The starting design was a 79-residue minibinder against the Tir chaperone protein (CesT) from Pseudovibrio. It sat with its third strand alongside a target strand, next to a target helix.

Target sequence: MQFSSAIQSSLEAFANNMKIPFSPQMDGSLSYLLSQSGELTFTPVEGGNSVVVSLGRTTTGDQNSANEALLSRAGFKPEIGTNLHTGKSKDGTLHLAVLYEAGQLSPAKLEQTVDYLIGELSSL

Starting binder sequence: MKVRKMTVTFRKPDGSEREIELLIAEDPDDPSMVRLVGVDEDDRFLPLGFRARREELEATLRRNGRLHGLEDPRIRIED

A model of the two together, with the target as the first chain:
């Protein structure tokens, strides 16, 4: 699945601004390992007309506390103007994610979102 | 917050089934609402919802599942 042209343009500009390569994987996604913060991923959904921006990090903390924190943190966030989704993999990786449609996206919005996800995930 | 496991089985585009585990809990501020968090295995995190009215849970999962090419959710909630 590939990103739509509008989303791809925003992601290319974001990648250029951050001085990171625009190198989609075979499934059309972008993944970046952020030192100390986790794995940042951009995943095409809805036929490439929407993007999931996600940050994942393994945890060494208590699993019950992580579950409750994730459940409490999900929801609308004024800081990013949209909903924060939370998740946890069976291996203990914590995930935070935001879903954007093409009309909601810009390089500045992507930078704002990534900064937000880094801060939120670090506080878990 | 009383956390329960919820299993949602979807149909994939190739006709096979995919089972996704989530955690579900009653919203502490509004008992008509539930909160969700994904407990996925080896796949990418799928934002299937975060908060829904109890009576709209299946519709929320159906709508969000479609963004990922997943159809026909079947829900099972465990104690």
């Amino acid at each position: 699945m590939q990103f739509s042209s509008a989303i791809q343009s925003s992601l290319e500009a974001f990648a250029n601004n951050m001085k990171i390569p625009f190198s989609p994987q075979m499934d059309g996604s972008l993944s970046y390992l952020l030192s100390q913060s986790g794995e940042l991923t951009f995943t095409p959904v809805e036929g490439g007309n929407s993007v999931v921006v996600s940050l994942g990090r393994t945890t060494t903390g208590d699993q019950n506390s992580a579950n409750e924190a994730l459940l409490s943190r999900a929801g609308f966030k004024p800081e990013i103007g949209t909903n924060l989704h939370t998740g946890k993999s069976k291996d203990g990786t914590l995930h935070l994610a935001v879903l954007y449609e093409a009309g909601q996206l810009s390089p500045a919005k992507l930078e704002q979102t990534v900064d937000y996800l880094i801060g939120e995930l670090s506080s878990l | 917050m009383k956390v329960r496991k919820m299993t949602v089985t979807f149909r994939k585009p190739d006709g096979s089934e995919r089972e996704i585990e989530l955690l579900i809990a009653e919203d502490p501020d509004d008992p008509s609402m539930v909160r969700l968090v994904g407990v996925d295995e080896d796949d990418r995190f799928l934002p299937l919802g975060f908060r829904a009215r109890r009576e709209e849970l299946e519709a929320t999962l159906r709508r969000n599942g479609r963004l990922h090419g997943l159809e026909d959710p079947r829900i099972r909630i465990e104690d």

Binder Gly38 and Asp40 formed backbone hydrogen bonds with target Lys88. Binder Met1, Val3, Arg35 and Val37 gathered around Leu71 of the target helix, while a loop carrying binder Phe45, Pro47 and Phe50 lay across the target's sheet near His85. Every structure and outcome here was computed rather than measured, so the effects on binding are best read as plausible estimates. Each mutant was made from, and compared with, the best design so far, called the template.

## Mutant 1: V37F, G38L, F45V

Binder Val37 rested against target Leu70, Leu71, Thr86 and Gly87, binder Gly38 paired with target Lys88, and binder Phe45 covered target His85, Thr86, Gly87, His95 and Ala97. Changing all three was disfavored by the calculation. The mutant could not be placed reliably on the target. Crowding along the strand or loss of the loop's aromatic ring could have been responsible.

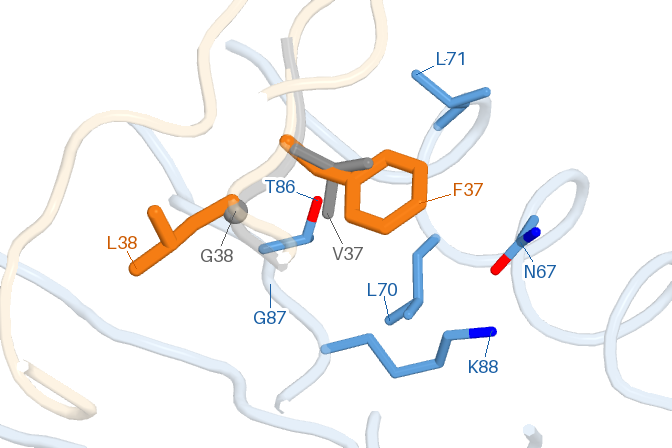
V37F and G38L near target Leu70, Leu71 and Lys88, with old side chains in gray, new ones in orange and target residues in blue. Here and below, any dashes link polar atoms that lie close in one sampled model; the text counts only contacts that most of the models share.

## Mutant 2: V37F

This mutation changed only binder Val37, which lay where the target's helix met its strand. Phenylalanine came out behind in the prediction, with no dependable binding position. Its rigid ring was probably a poor fit for that space.

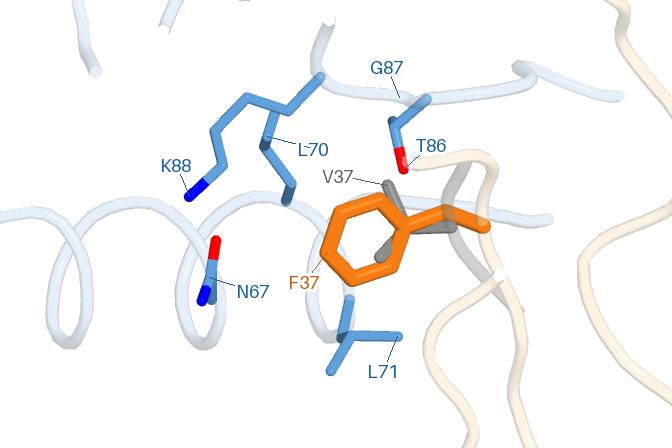
V37F beside target Leu70, Leu71, Thr86 and Gly87.

## Mutant 3: R35M

Binder Arg35, on the third strand, touched target Leu71 and hydrogen-bonded to the target backbone at Leu71, Ser72 and Ala74. The methionine mutant was predicted to bind more tightly and became the template. Met35 gave up the hydrogen bonds but kept the Leu71 contact. A flexible nonpolar chain may have suited that leucine better than a charged group, which is costly to withdraw from water.

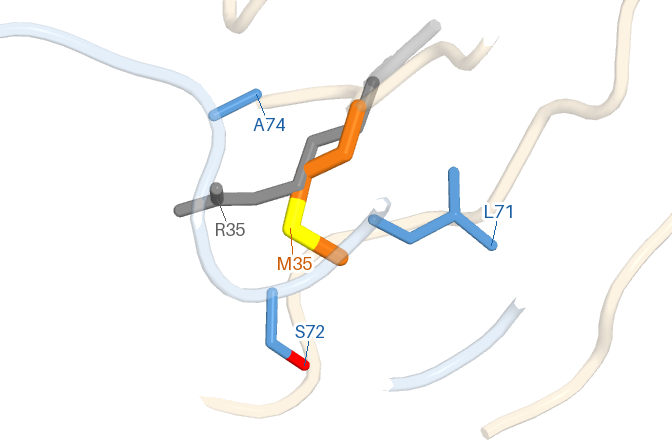
R35M with target Leu71, Ser72 and Ala74.

## Mutant 4: V37Y, D43E, R51I

Binder Val37 occupied the target's helix-strand junction, binder Asp43 had no lasting contact, and binder Arg51 leaned on target Gly75. The combination came out far behind in the prediction, and no trustworthy complex emerged. Tyrosine may have fitted position 37 as poorly as phenylalanine, although its effect could not be separated from the others.

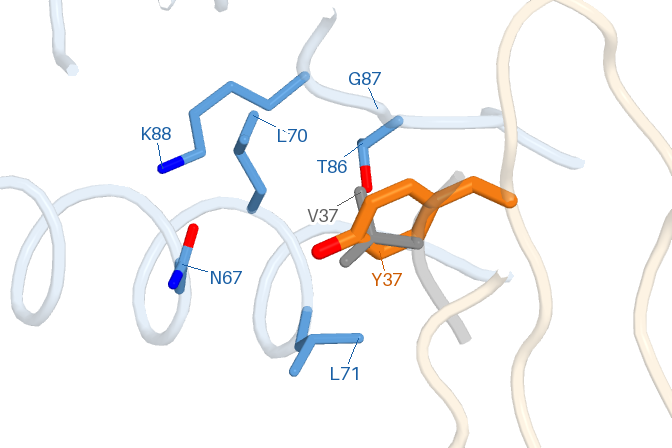
V37Y among target Leu70, Leu71, Thr86 and Gly87.

## Mutant 5: R51N

Here binder Arg51, reaching from the fourth strand to target Gly75, was replaced alone. The calculation strongly disfavored asparagine and left the binder's placement uncertain. Arginine's length or charge apparently mattered more than its modest contact suggested.

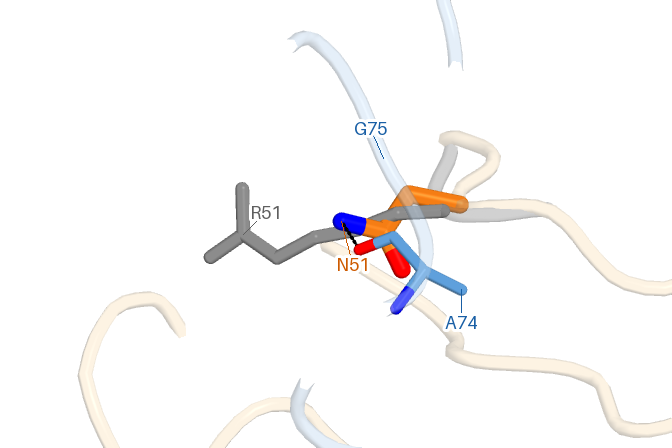
R51N near target Ala74 and Gly75.

## Mutant 6: V3L, L23S, F45L

Binder Val3 touched target Leu71, and binder Leu23 touched target Asn67. In this template, binder Phe45 had no persistent partner. Predicted binding was much weaker, without a well-defined complex. Serine may have removed useful nonpolar surface beside the target helix, but no single mutation could be blamed.

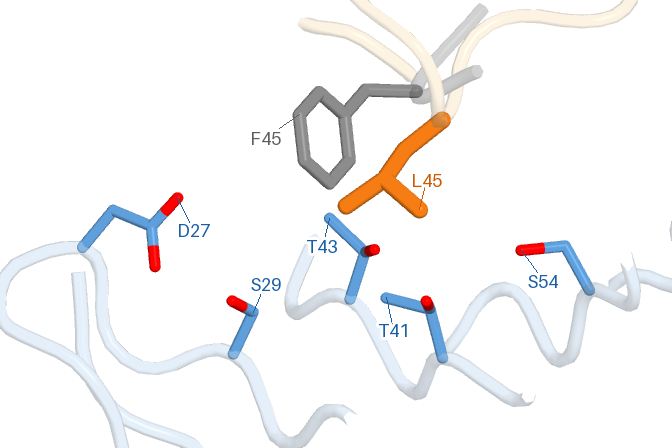
F45L with target Asp27, Ser29, Thr41, Thr43 and Ser54.

## Mutant 7: L67Q

Leu67, in the binder's helix, made a backbone hydrogen bond with target Glu46 and lay against target Glu46 and Leu99. Glutamine fell far behind in the prediction, and its contacts could not be assigned. Since glutamine offers the same backbone groups, lost hydrophobic packing was the likelier cause.

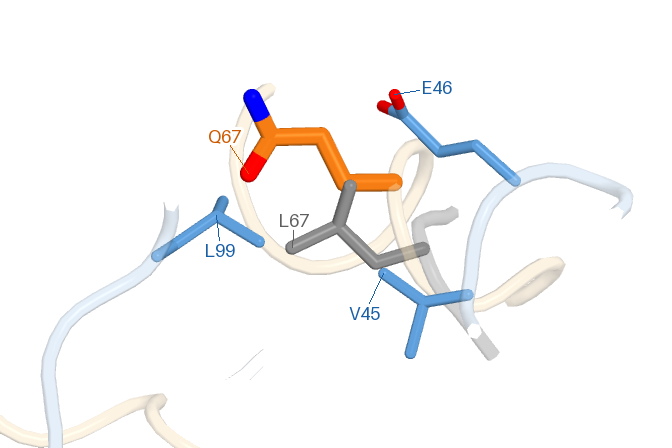
L67Q beside target Val45, Glu46 and Leu99.

## Mutant 8: G49D

The backbone of Gly49, in a binder loop, hydrogen-bonded to target His85. Aspartate was heavily disfavored by the calculation, which found no convincing arrangement. Glycine permits close approach and unusual backbone angles, and this loop may have needed either.

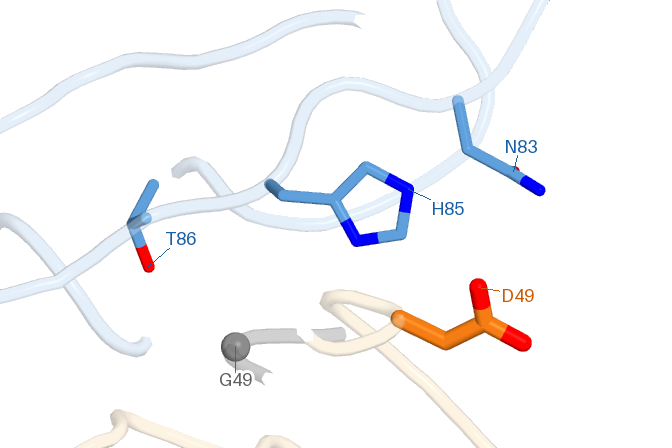
G49D laid onto the template's pose, near target Asn83, His85 and Thr86.

## Mutant 9: A25L, D40T, E41N

Binder Ala25 grazed target Leu71, binder Asp40 paired with the backbone of target Lys88, and binder Glu41 touched target Lys90. This mutant was predicted to bind more weakly. Its position was unresolved, so both added bulk near the helix and lost negative charge near the lysines remained possible explanations.

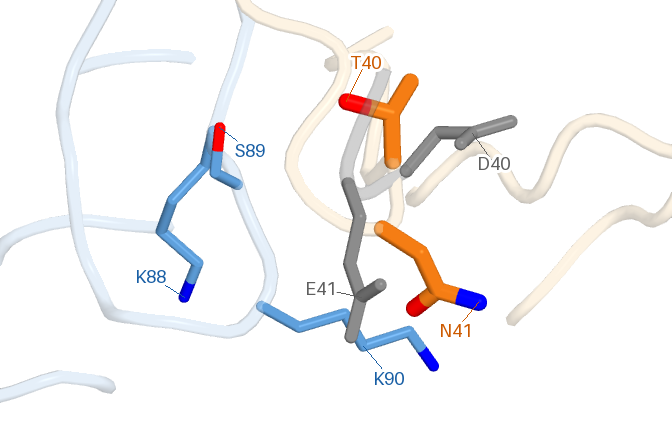
D40T and E41N alongside target Lys88, Ser89 and Lys90.

## Mutant 10: M1E, L23Y, F50Y

Binder Met1 and Leu23 met target Leu71 and Asn67, respectively, while binder Phe50 lightly brushed target Ala74 and His85. The prediction put this mutant far behind, with no reliable interface. A charge beside the target leucine, or an ill-fitting tyrosine, might have accounted for the loss.

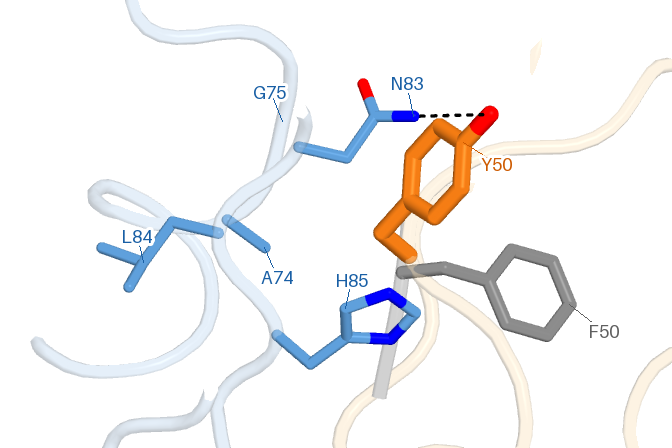
F50Y near target Ala74, Gly75, Asn83 and His85.

## Mutant 11: V39W, R44Y, N64S

These binder residues made only glancing contacts: Val39 with target Lys88 and Lys90, Arg44 with target Thr41, and Asn64 with target His85. Together the mutations were strongly disfavored by the calculation, and the binder found no clear placement. The old contacts did not explain this, though tryptophan's bulk may have disturbed the strand pairing.

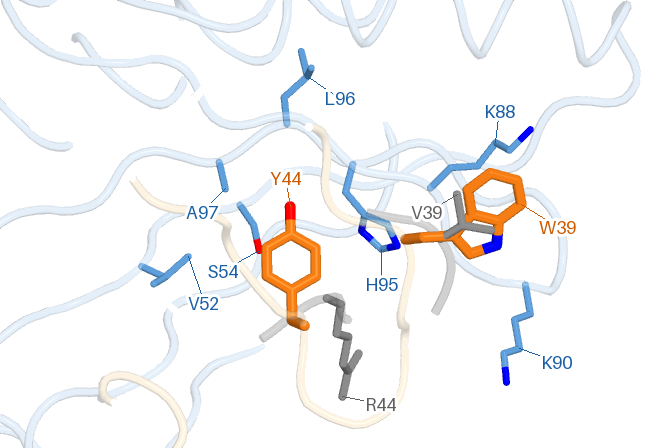
R44Y and V39W with target Val52, Lys88, Lys90 and His95.

## Mutant 12: R51F

An aromatic ring replaced binder Arg51 next to target Gly75. The mutant was predicted to bind far more weakly, and its geometry remained uncertain. With both a small polar residue and a large nonpolar one disfavored, the position seemed to need arginine's particular mix of reach, charge and hydrogen-bond donors.

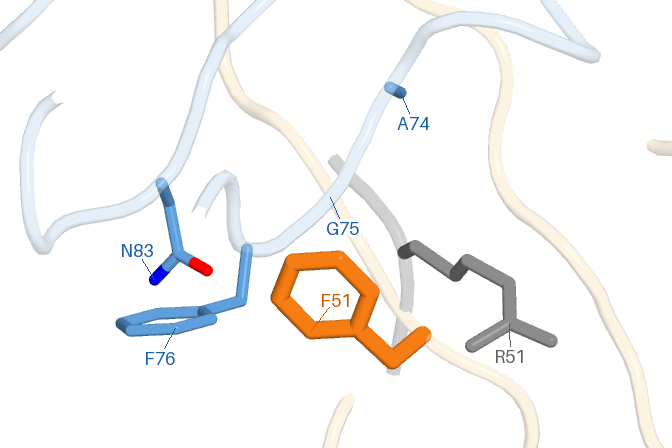
R51F laid onto the template's pose, beside target Ala74, Gly75, Phe76 and Asn83.

## Mutant 13: V37L

Binder Val37, still against target Leu70, Leu71, Thr86 and Gly87, was exchanged for a residue one carbon larger. Leucine came out far ahead in the prediction and was carried forward. It kept those contacts and also reached target Asn67. New backbone hydrogen bonds joined binder Glu41 to target Lys88 and binder Gly49 to target Thr86. Leucine probably filled the junction better than valine without an aromatic ring's bulk, letting the neighboring backbone settle.

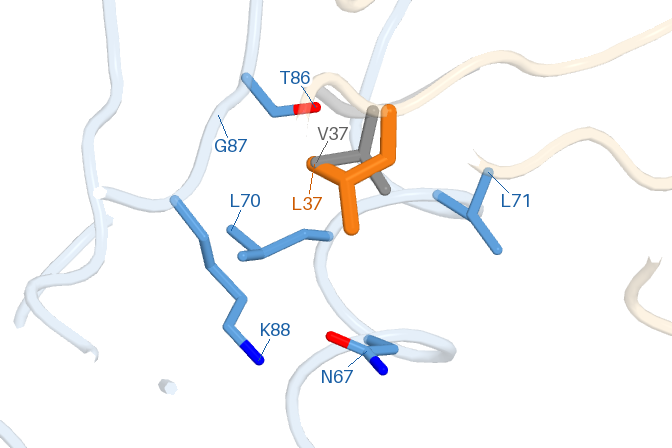
V37L among target Asn67, Leu70, Leu71, Thr86 and Gly87.

## Mutant 14: G38Q, V39I, D40I

Along the binder's third strand, Gly38 paired with target Lys88, Val39 skimmed target Lys88 and Ser89, and Asp40 now rested on target Lys90. The calculation favored this mutant, making it the template.

Binder Gln38 formed backbone hydrogen bonds with target Thr86 and Lys88, and binder Ile39 touched target Lys90. Binder Ile40 lay against target Gly87, Lys88 and His95 while pairing with the target backbone at Lys88 and Lys90. Binder Leu36 gained a hydrogen bond to target Thr86, although binder Glu41 and Gly49 lost theirs to target Lys88 and His85, respectively. More extensive strand pairing probably helped, but the credit belonged to the mutations as a group.

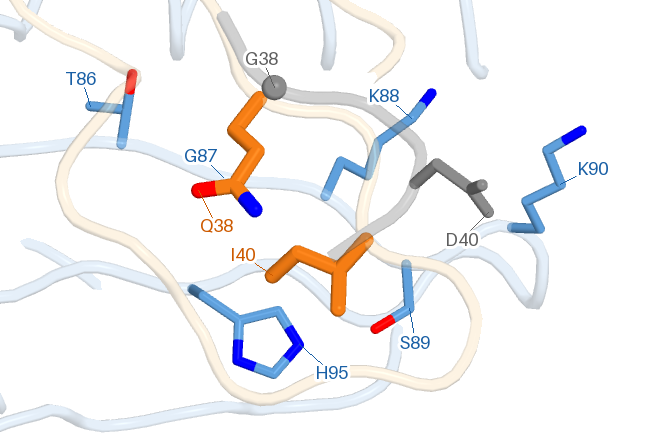
D40I and G38Q along target Thr86, Gly87, Lys88, Lys90 and His95.

## Mutant 15: N64Q

Asn64, in the binder's helix, only just reached target His85. Glutamine came out about level in the prediction and was not kept. It brushed target His85 and Leu99, apparently too lightly to matter.

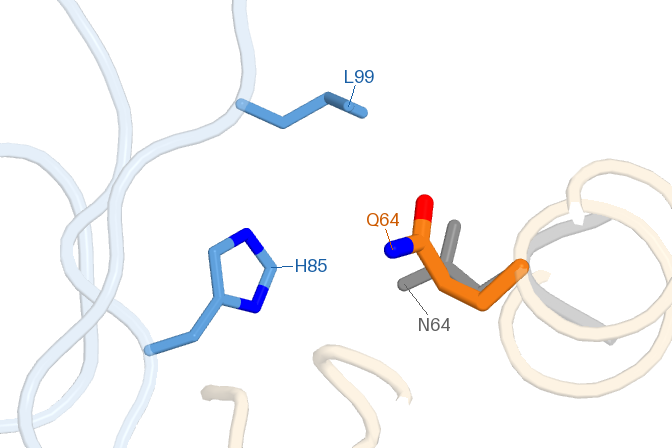
N64Q near target His85 and Leu99.

## Mutant 16: I40Q

Binder Ile40 combined strand pairing with packing against target Gly87, Lys88 and His95. With glutamine there, predicted binding was much weaker. Gln40 still touched target His95 and paired with target Lys88, but lost the bond to target Lys90. Binder Leu36 and Gln38 also lost their bonds to target Thr86. Isoleucine, nonpolar and well suited to strands, had probably steadied the whole segment.

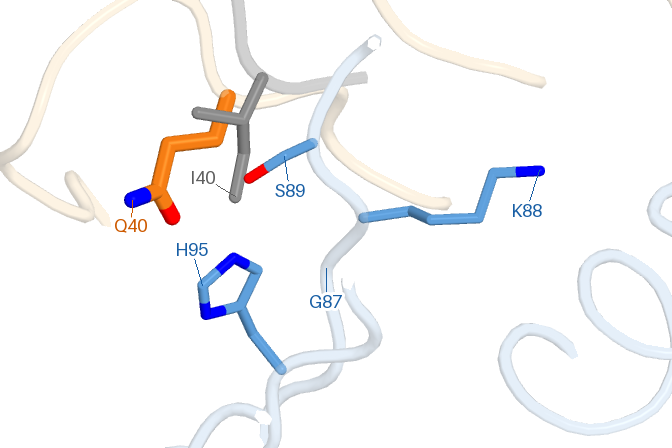
I40Q beside target Gly87, Lys88, Ser89 and His95.

## Mutant 17: M35Q, I40L, E41K

Binder Met35 touched target Leu71, binder Ile40 sat against the target strand and His95, and binder Glu41 formed a salt bridge with target Lys90. The calculation disfavored the combination. Gln35 hydrogen-bonded to the backbone of target Leu71 and Ser72, and Leu40 preserved the strand pairing, but Lys41 scarcely met target Lys90. Binder Arg51 also lost hydrogen bonds to the backbone of target Ser72 and Ala74. Replacing a salt bridge with like charges was a plausible cause, though it was not tested alone.

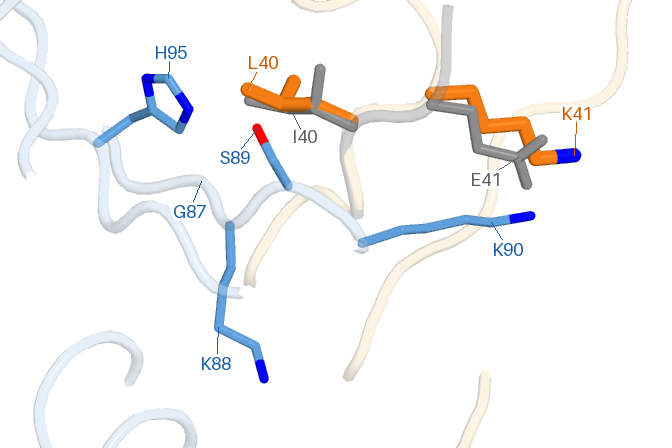
I40L and E41K with target Lys88, Ser89, Lys90 and His95.

## Mutant 18: R44N

In this template, binder Arg44 formed a salt bridge from its loop to target Asp27. Asparagine left predicted binding essentially unchanged, and the template stayed. Asn44 had no consistent target contact, suggesting that the bridge had contributed little, perhaps because water competed for the charges.

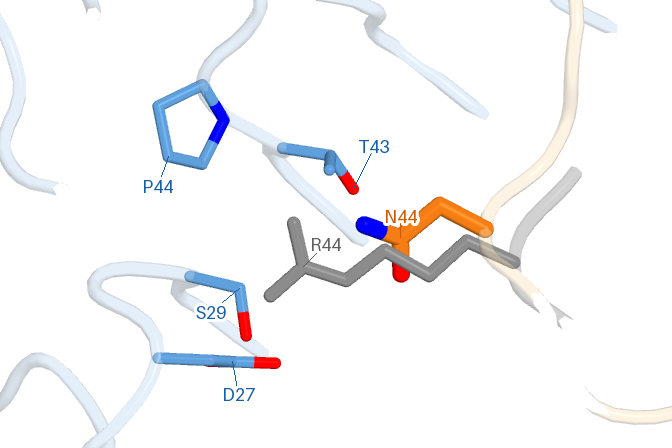
R44N near target Asp27, Ser29, Thr43 and Pro44.

## Mutant 19: A25Y

Ala25, on the binder's second strand, made faint contact with target Leu71. Tyrosine was strongly disfavored by the calculation. Its ring did settle against that leucine, but binder Gln38 lost its backbone bond with target Thr86, and binder Arg51 lost its bonds to target Ser72 and Ala74. The added bulk probably wedged the surfaces apart.

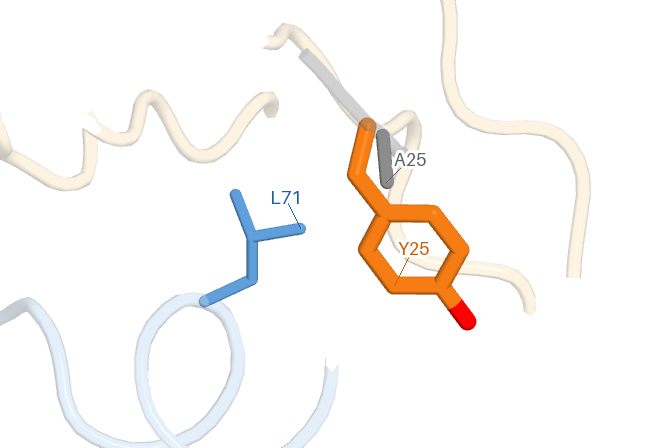
A25Y beside target Leu71.

## The final design and the target's preferences

The best design was mutant 14, carrying R35M, V37L, G38Q, V39I and D40I. It came out far ahead of the start in the prediction, with a confidently modelled interface.

Final binder sequence: MKVRKMTVTFRKPDGSEREIELLIAEDPDDPSMVMLLQIIEDDRFLPLGFRARREELEATLRRNGRLHGLEDPRIRIED

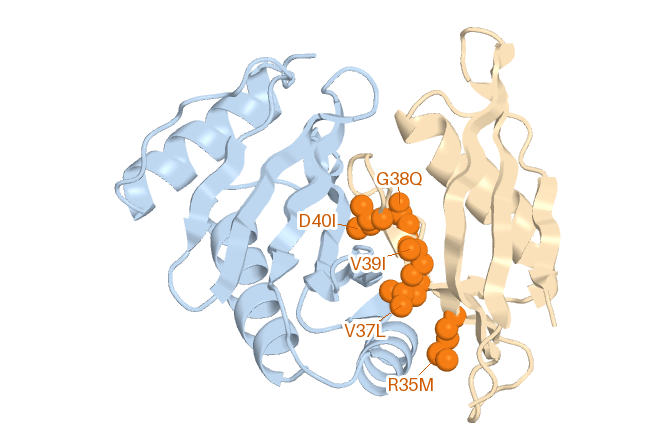
The whole final complex, with the target pale blue, the binder pale orange and the side chains that differ from the start as orange spheres.

The predictions favored a binder strand, positions 36 to 40, hydrogen-bonded along target Thr86 to Lys90 and supported by nonpolar side chains of moderate size. They preferred methionine at binder position 35 against target Leu71, leucine at 37 between the target's helix and strand, and isoleucine at 40 beside target His95.

Around that strand, they favored keeping the binder's small Gly49, long, positively charged Arg51 and hydrophobic Leu67. The aromatic binder Phe45 over the target sheet and acidic binder Glu41 beside target Lys90 also appeared useful, though neither was changed alone. Binder positions 44 and 64 each tolerated a polar replacement.

The changes to avoid, according to the predictions, were aromatic rings at binder positions 25, 37 and 51, asparagine at 51, glutamine at 40 or 67, and aspartate at 49. Extra bulk near target Leu71 was favored when the backbone pairing survived it.